# An antibody Fv against a Ralstonia phage tail assembly protein

The target is a phage tail assembly protein from Ralstonia pickettii, or possibly one domain of it.

Target sequence: MAKILNLDKLSSNDERELNIGGNAYPVKPMSVEDFIETTLTAERLEGEKSIAKQIQATVKLIKRSVPTIDEQTLLQLSLEQLRAVTAFVRGEDPADIVEEREAGSGN

The site spans several helices and adjoining loops, and mixes nonpolar side chains with acidic and basic ones. The binder is an antibody Fv, made of heavy-chain (HC) and light-chain (LC) variable domains.

Starting design: VH: EVQLVESGGGLVQPGGSLRLSCAASGFTSGIILYSWVRQAPGKGLEWVATIRELLYVIYYLDSVKGRFTISRDSSKNTLYLQMNSLRAEDTAVYYCAPGQGYSGNYWGQGTLVTVSS VL: DIQMTQSPSSLSASVGDRVTITCKASQNINNNLAWYQQKPGKAPKTLIYLASSLQTGVPSRFSGSGSGTDFTLTISSLQPEDFATYFCLQDLKTPWTFGQGTKVEIK

Here is the predicted structure of the unmutated complex.
Amino acid sequence: MAKILNLDKLSSNDERELNIGGNAYPVKPMSVEDFIETTLTAERLEGEKSIAKQIQATVKLIKRSVPTIDEQTLLQLSLEQLRAVTAFVRGEDPADIVEEREAGSGN
Amino acid sequence: EVQLVESGGGLVQPGGSLRLSCAASGFTSGIILYSWVRQAPGKGLEWVATIRELLYVIYYLDSVKGRFTISRDSSKNTLYLQMNSLRAEDTAVYYCAPGQGYSGNYWGQGTLVTVSS
Amino acid sequence: DIQMTQSPSSLSASVGDRVTITCKASQNINNNLAWYQQKPGKAPKTLIYLASSLQTGVPSRFSGSGSGTDFTLTISSLQPEDFATYFCLQDLKTPWTFGQGTKVEIK
Repeated sequence: MAKILNLDKLSSNDERELNIGGNAYPVKPMSVEDFIETTLTAERLEGEKSIAKQIQATVKLIKRSVPTIDEQTLLQLSLEQLRAVTAFVRGEDPADIVEEREAGSGN
Repeated sequence: EVQLVESGGGLVQPGGSLRLSCAASGFTSGIILYSWVRQAPGKGLEWVATIRELLYVIYYLDSVKGRFTISRDSSKNTLYLQMNSLRAEDTAVYYCAPGQGYSGNYWGQGTLVTVSS
Repeated sequence: DIQMTQSPSSLSASVGDRVTITCKASQNINNNLAWYQQKPGKAPKTLIYLASSLQTGVPSRFSGSGSGTDFTLTISSLQPEDFATYFCLQDLKTPWTFGQGTKVEIK
């Protein structure tokens, strides 16, 4: 008798979005490919001391998870806001980093 | 002036757990790396883990991967090291420091972890 | 891994002496080298970063030089408070590694 794992039943119901300047940007769940790229980025940066290169790497990783956002929108954030976006995109608890989104912002 | 104060060390049996804390005061937003460095009694310095604040990218010494977890709570300006499955060779004074050589004299005083039966 | 070898392991010197400590990397680390001072029972203190940059609050008798694989810490006129162990650190590539230390004893 074959055992069946139904991956469709394991799909996430997690809907997250970034709200920046009144615009909403949906967050894509991290795929295996996204985990690989995050790991490779960590390896490339391990001795990197340039803030600019770290910001560039941060923006690239965010855009993988938020494909509708443009780079310039991210570059206009404060460093505190960029840290919060990064944590939110990775699925960290936003209560420690960002203000709670207002309930009922809707579809 | 920036100060770092480590806490949470103590005596624990092999296989046990401890969580170290490093509370920062007076920190500026210009510090983007935080590290744990340890020193076994009478021995040299050994890097343990680093977190890149901006990217939340983490690096570990191979011997602690899977057992130790570095994290940071920016709302409390506190760096953590969760240490699980402790071994005798983890016995050391643990220091927190802003990462690679850019920071001033911001090493904490250290907190002693002793792992023995 | 990048190995850091310090020379000498220990030395004795008189107040006023010029003291030189060397650190050799097993591969090119450019200027990704720091020097630390540690007194018995105390936390390490940063002296030099980026091979030659003097940390704020460190006396000018300390200096660092070198690039690539060969680095030198110099104390131009040894003082009684300079009794300590000195470490180099490479922070180019993980694992970030310290030299074994050089113990400086005041005669």

Numbering is sequential along each chain. Binder residues are marked HC or LC, and unmarked residues belong to the target. Every structure and effect described here is computed rather than measured. Each variant is built from and compared with the incumbent, the best design so far.

## Around target Q54 and K49

Adding HC I32L to the binder should leave binding about the same. In CDR-H1, the isoleucine rests against target I51 and Q54, whereas leucine keeps only I51. The two side chains are alike in size and hydrophobicity, which may explain the tolerance. The starting design remains the incumbent.

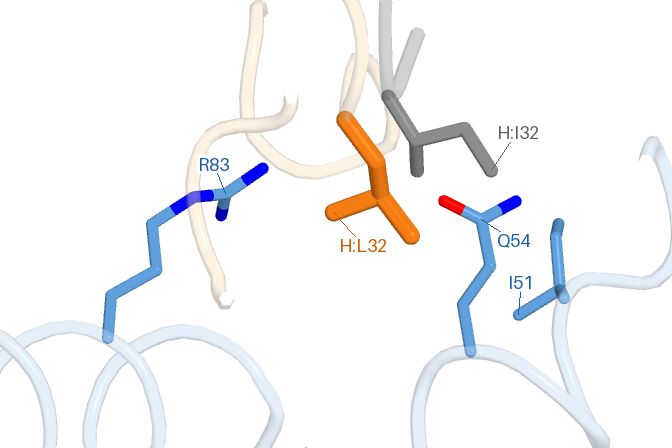
HC I32L beside target I51, Q54 and R83, with the old side chain gray, the new one orange and target residues blue. In every panel, a dashed line is a polar contact in that particular model; only those that persist from model to model count as bonds in the text.

LC D91L versus the incumbent gives a large predicted advantage to the incumbent. This CDR-L3 aspartate forms a salt bridge with target K49 and hydrogen-bonds to it through its backbone. Leucine cannot pair with a charge, and the variant has no reliable docked position, suggesting that the salt bridge helps anchor the Fv.

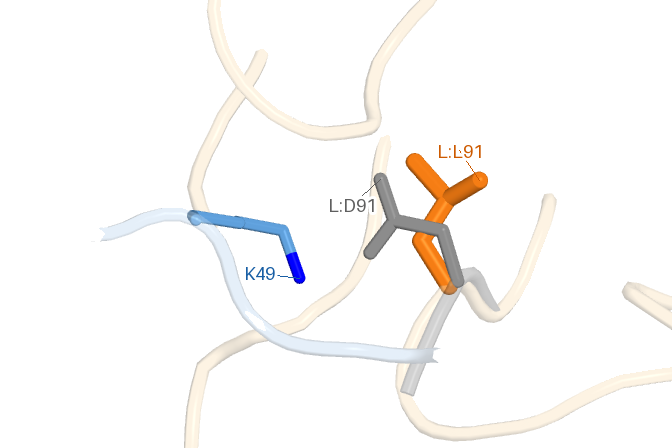
LC D91L near target K49, with the variant laid onto the earlier design's pose.

Here HC S29T/HC R52S is examined, and predicted binding is diminished. HC S29 only brushes target R83, but HC R52, in CDR-H2, hydrogen-bonds to Q54 and to the backbone of L45, E46 and E48. Serine is probably too short to do this work. The variant's placement is uncertain, and the pairing alone cannot separate the replacements.

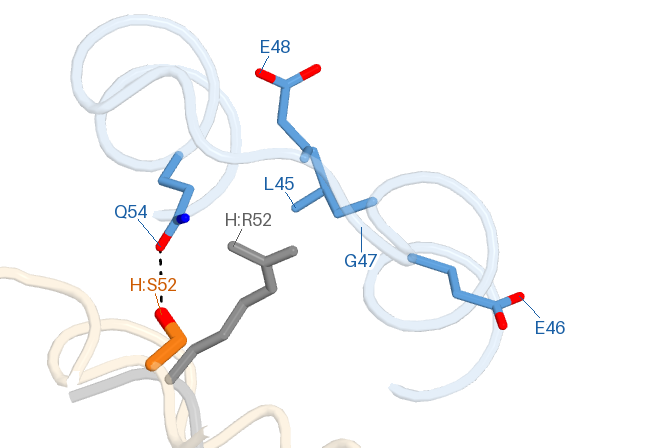
HC R52S with target L45, E46, G47, E48 and Q54.

The predicted binding outcome for HC L55G, relative to the incumbent, is a heavy loss. The CDR-H2 leucine nestles against target L45, Q54, A57 and T58. Glycine removes that nonpolar surface and makes the backbone more flexible, either of which could explain why no dependable complex emerges.

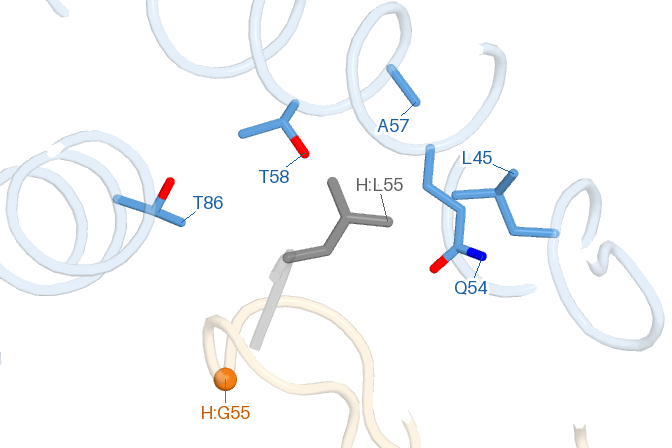
HC L55G laid onto the earlier design's pose, among target L45, Q54, A57, T58 and T86.

## CDR-H2 and the light-chain loops

The modelled effect of HC I31L/HC R52N on binding is roughly neutral. Asparagine keeps the hydrogen bond to target Q54 but gives up arginine's bonds to the target backbone. HC 31, previously without a stable contact, gains a bond from its backbone to R83, while HC L55 loses touch with A57. Arginine is evidently not indispensable, though gains and losses may be cancelling. The incumbent stays.

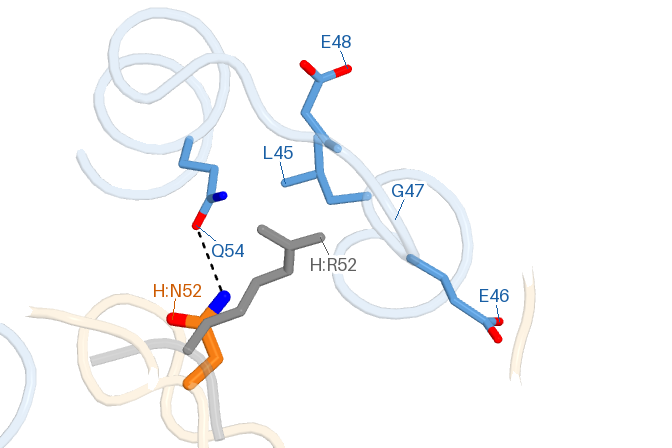
HC R52N with target L45, E46, G47, E48 and Q54.

Adding HC R52I/LC K93Y should make binding much weaker. Isoleucine has no side-chain group that can hydrogen-bond to target Q54. Tyrosine replaces a CDR-L3 lysine that only grazes E46, removing a positive charge near that acid. Either could contribute, and the new contacts cannot be assigned with confidence.

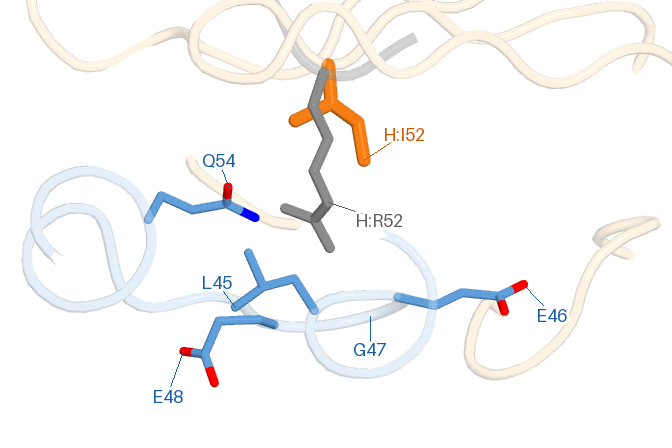
HC R52I with target L45, E46, G47, E48 and Q54.

LC D91G/LC T94S against the incumbent strongly favors the incumbent in predicted binding. Glycine removes the salt bridge to target K49. Serine retains the hydroxyl of LC T94, which hydrogen-bonds to and lies against E46, but lacks its methyl group. No convincing pose results. Losing the aspartate is a plausible cause, given LC D91L, although the serine may share responsibility.

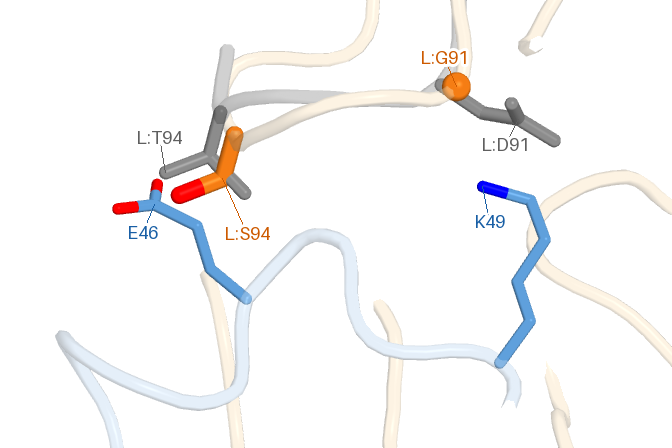
LC D91G/LC T94S laid onto the earlier design's pose, beside target E46 and K49.

HC Y59W/LC N32R is examined next, and is expected to diminish binding greatly. HC Y59 hydrogen-bonds to the backbone of target A42 and lies against A42 and E46, while LC N32, in CDR-L1, hydrogen-bonds to K49. Tryptophan is bulkier and lacks the hydroxyl, and arginine would bring positive charge toward a lysine. With the docking unresolved, both remain possible explanations.

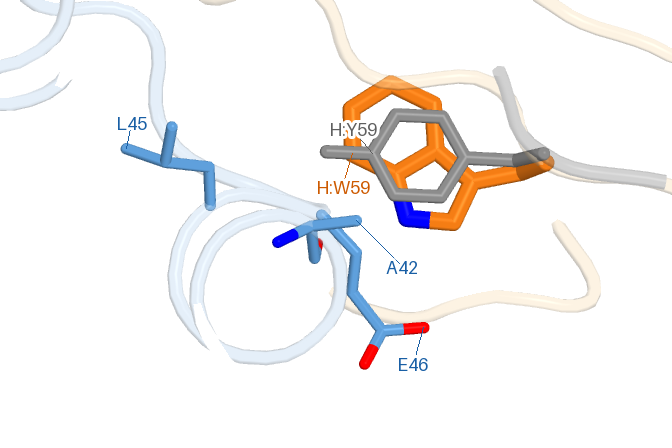
HC Y59W laid onto the earlier design's pose, near target A42, L45 and E46.

For HC L54F/LC L92P, the computed binding outcome is a loss relative to the incumbent. HC L54 sits against target Q54, where an aromatic ring may be hard to accommodate. LC L92 only skims E46 and G47, but proline could distort the loop that carries LC D91. The model cannot place this variant securely, so neither idea is established.

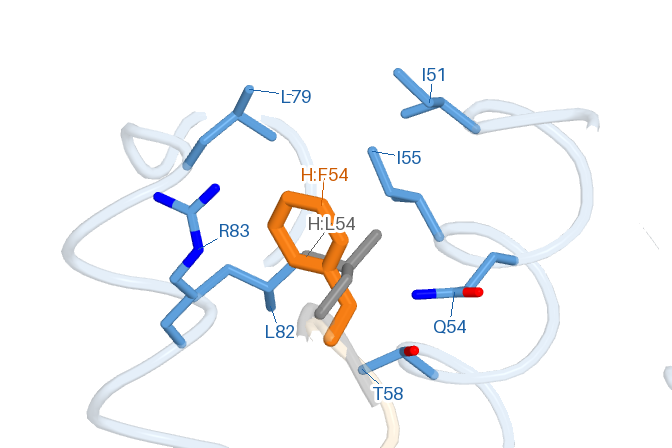
HC L54F among target I51, Q54, I55, T58, L79, L82 and R83.

The predicted effect of HC R52S alone is negative. Arginine's hydrogen bonds to target Q54 and the nearby backbone give way to an ill-defined complex. This replacement is therefore enough to account for the earlier loss with HC S29T/HC R52S. Polarity alone seems insufficient here, perhaps because the side chain must also reach Q54.

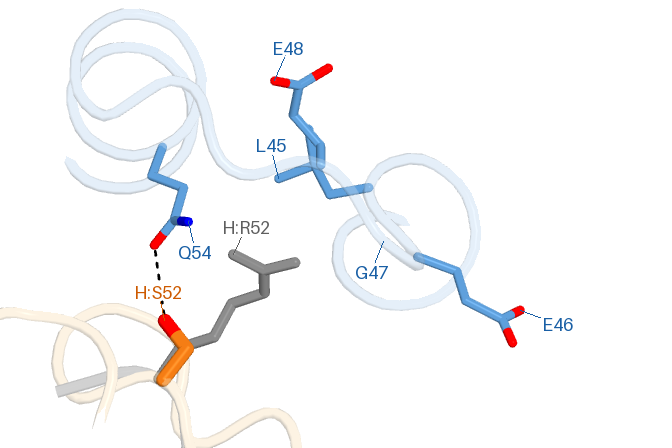
HC R52S with target L45, E46, G47, E48 and Q54.

Adding HC R52N/LC L92M should make binding tighter. Asparagine again preserves the hydrogen bond to target Q54. Methionine, like the leucine before it, lightly touches E46 and G47, and now also K49. These modest contacts do not explain the gain, and neither replacement can be credited separately. Both are carried into the new incumbent.

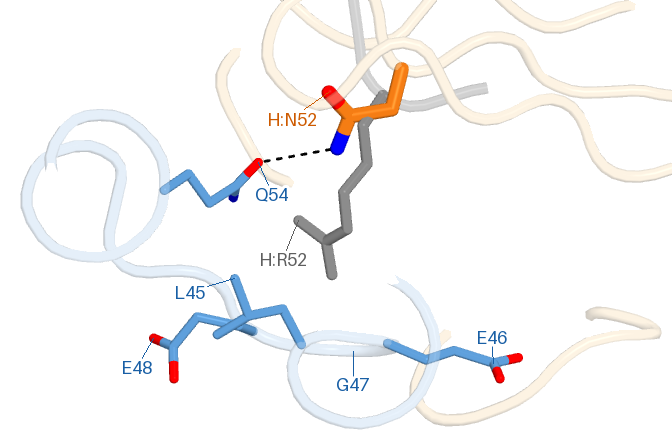
HC R52N with target L45, E46, G47, E48 and Q54.

## The helical face and the adjoining loop

HC Y56K/LC L50Y versus the incumbent gives the incumbent a wide predicted advantage. HC Y56 now lies across target T86, A87, R90 and E92, and its backbone bonds to R90. Lysine would remove the ring and put a positive charge near that arginine. In CDR-L2, tyrosine adds bulk where LC L50 just reaches K49. The pose becomes unreliable, and either replacement could be responsible.

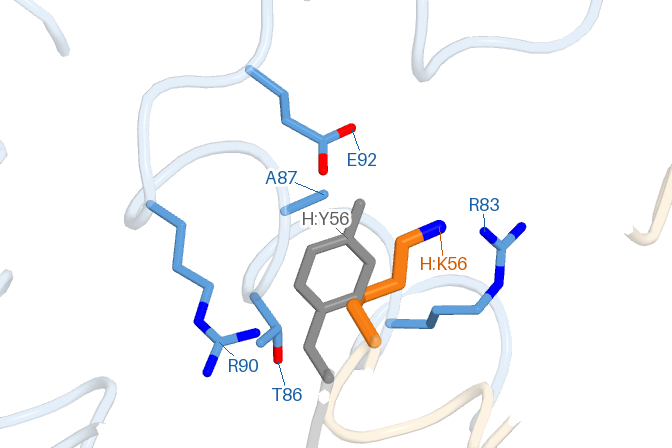
HC Y56K with target R83, T86, A87, R90 and E92.

With HC I32D/HC L55T, modelled binding is sharply diminished. HC I32 has glancing contacts with target I51, Q54, L79 and R83, while HC L55 rests on L45 and A57 and bonds to R90 through its backbone. Both replacements put smaller, polar groups beside nonpolar target surface. That mismatch may be why no stable arrangement is found, though their shares are unknown.

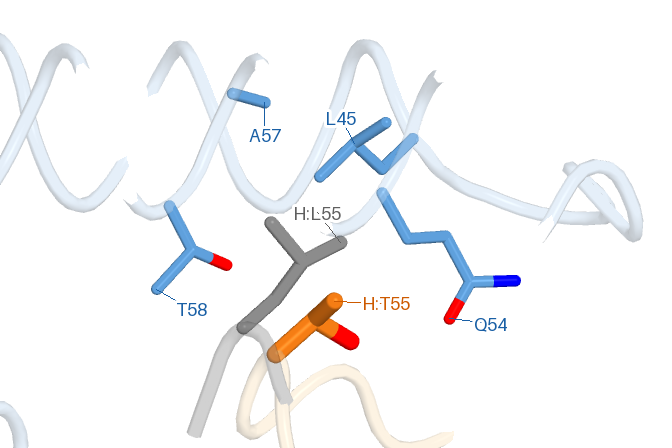
HC L55T with target L45, Q54, A57 and T58.

The predicted binding outcome for HC S29E/HC I32F, compared with the incumbent, is a gain. Phenylalanine settles against target K49, I51 and Q54, where isoleucine made only light contact, and HC L54 gains contact with I51. HC 29, previously unengaged, now hydrogen-bonds to R83 through its backbone. The larger ring may fill the space better, and glutamate may suit the basic surroundings, but the effects are not separated. This variant becomes the incumbent.

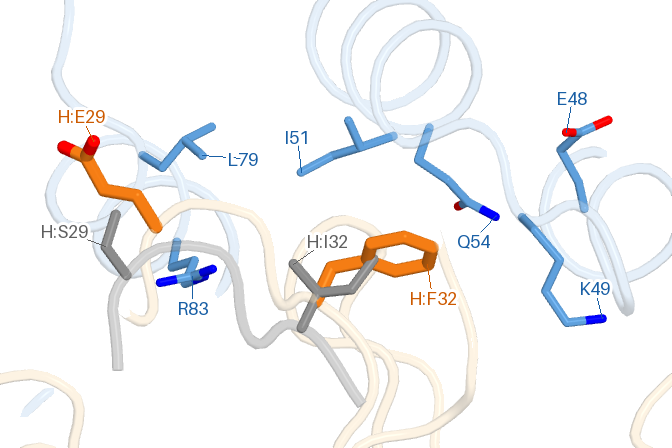
HC S29E/HC I32F with target E48, K49, I51, Q54, L79 and R83.

The computed effect of HC N52Y/LC N32S on binding is negative. The hydrogen bonds from HC N52 to target Q54 and from LC N32 to K49 both give way to faint contacts. HC F32 shifts from Q54 toward L79 and R83, and HC L54 loses its I51 contact and its backbone bond to T86. The asparagines probably provide a polar fit that this pair of substitutes cannot match.

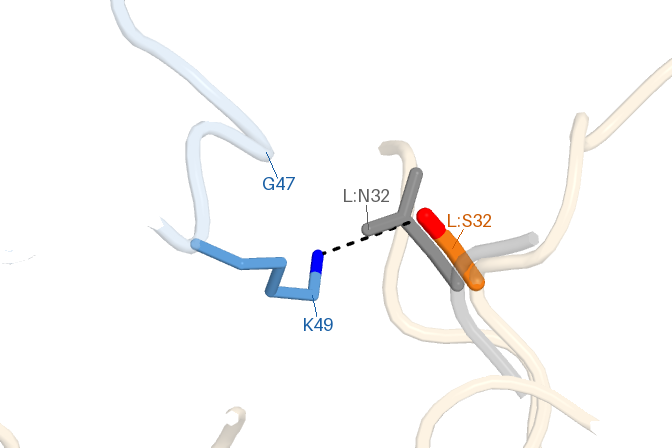
LC N32S beside target G47 and K49.

Adding HC I31L/LC M92L should make little difference to binding. HC 31 keeps its backbone hydrogen bond to target R83, an interaction that needs no particular side chain. Restoring leucine at LC 92 turns slight contact with E46 and G47 into a bond between its backbone and that of G47. Both positions appear to tolerate these similar nonpolar residues, and the incumbent is retained.

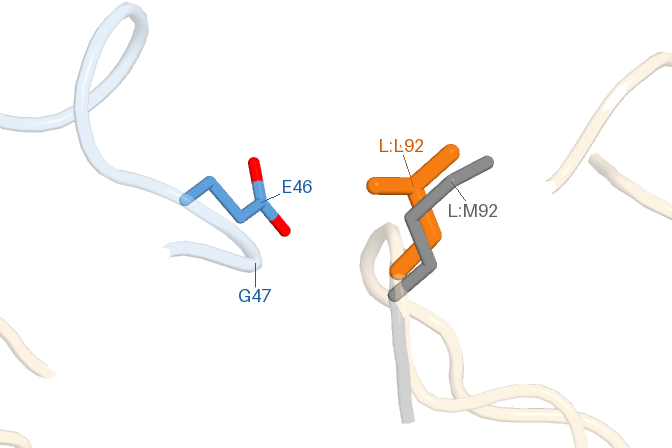
LC M92L beside target E46 and G47.

HC N52L/HC L54M against the incumbent leaves the incumbent far ahead in predicted binding. Leucine cannot reproduce asparagine's hydrogen bond to target Q54. Methionine replaces a leucine fitted against I51 and I55, whose backbone bonds to T58 and T86. The complex is too uncertain to interpret, but the result echoes the earlier variant with a nonpolar HC 52, which also carried another replacement.

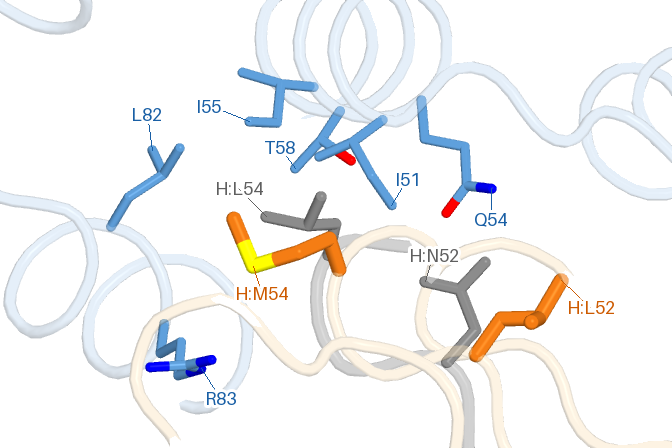
HC N52L/HC L54M among target I51, Q54, I55, T58, L82 and R83.

Here HC L33E is examined, and binding is predicted to be enhanced. The CDR-H1 leucine has no persistent target contact, whereas glutamate forms a salt bridge with K49. Nearby, HC F32 trades Q54 for L79 and R83, HC L55 trades A57 for Q54, and HC L54 loses its backbone bond to T86. The new charge pair is the likeliest source of the gain, and the variant becomes the incumbent.

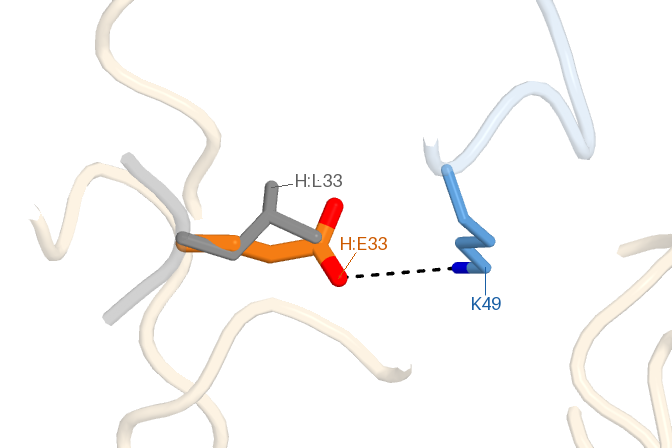
HC L33E beside target K49.

## The assembled interface

The best design carries HC S29E/HC I32F/HC L33E/HC R52N/LC L92M. It is predicted to bind far better than the starting design, with a confidently modelled interface.

Final design: VH: EVQLVESGGGLVQPGGSLRLSCAASGFTEGIFEYSWVRQAPGKGLEWVATINELLYVIYYLDSVKGRFTISRDSSKNTLYLQMNSLRAEDTAVYYCAPGQGYSGNYWGQGTLVTVSS VL: DIQMTQSPSSLSASVGDRVTITCKASQNINNNLAWYQQKPGKAPKTLIYLASSLQTGVPSRFSGSGSGTDFTLTISSLQPEDFATYFCLQDMKTPWTFGQGTKVEIK

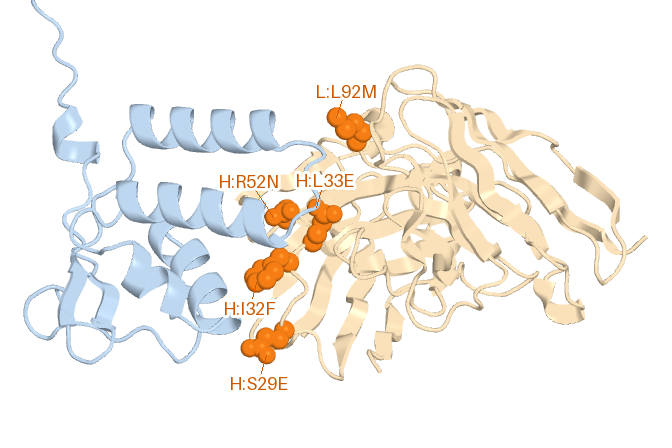
The final complex, with the target pale blue, the binder pale orange and side chains that differ from the start shown as orange spheres.

The predictions favor acidic partners for target K49, supplied by LC D91 and HC E33, each supported by a single-replacement variant. Target R83 also has an acidic partner in HC E53, which was never varied. At HC 52, they favor a side chain able to hydrogen-bond to Q54, as asparagine and arginine do.

On the helices, the predictions favor substantial nonpolar side chains: HC L55 against L45 and Q54, HC L54 against Q54 and I55, and HC F32 against L79 and R83. HC Y56 covers R90 and E92, while LC N32 and LC T94 hydrogen-bond to the loop at G47 and E46. Apart from HC L55, the evidence for these choices comes from paired replacements and is less certain.

The clearest things to avoid are removing the charge at LC 91, stripping the side chain from HC 55 and shortening HC 52 to serine. More tentatively, the predictions discourage nonpolar or aromatic residues at HC 52, aspartate at HC 32 and added positive charge near target K49 or R90.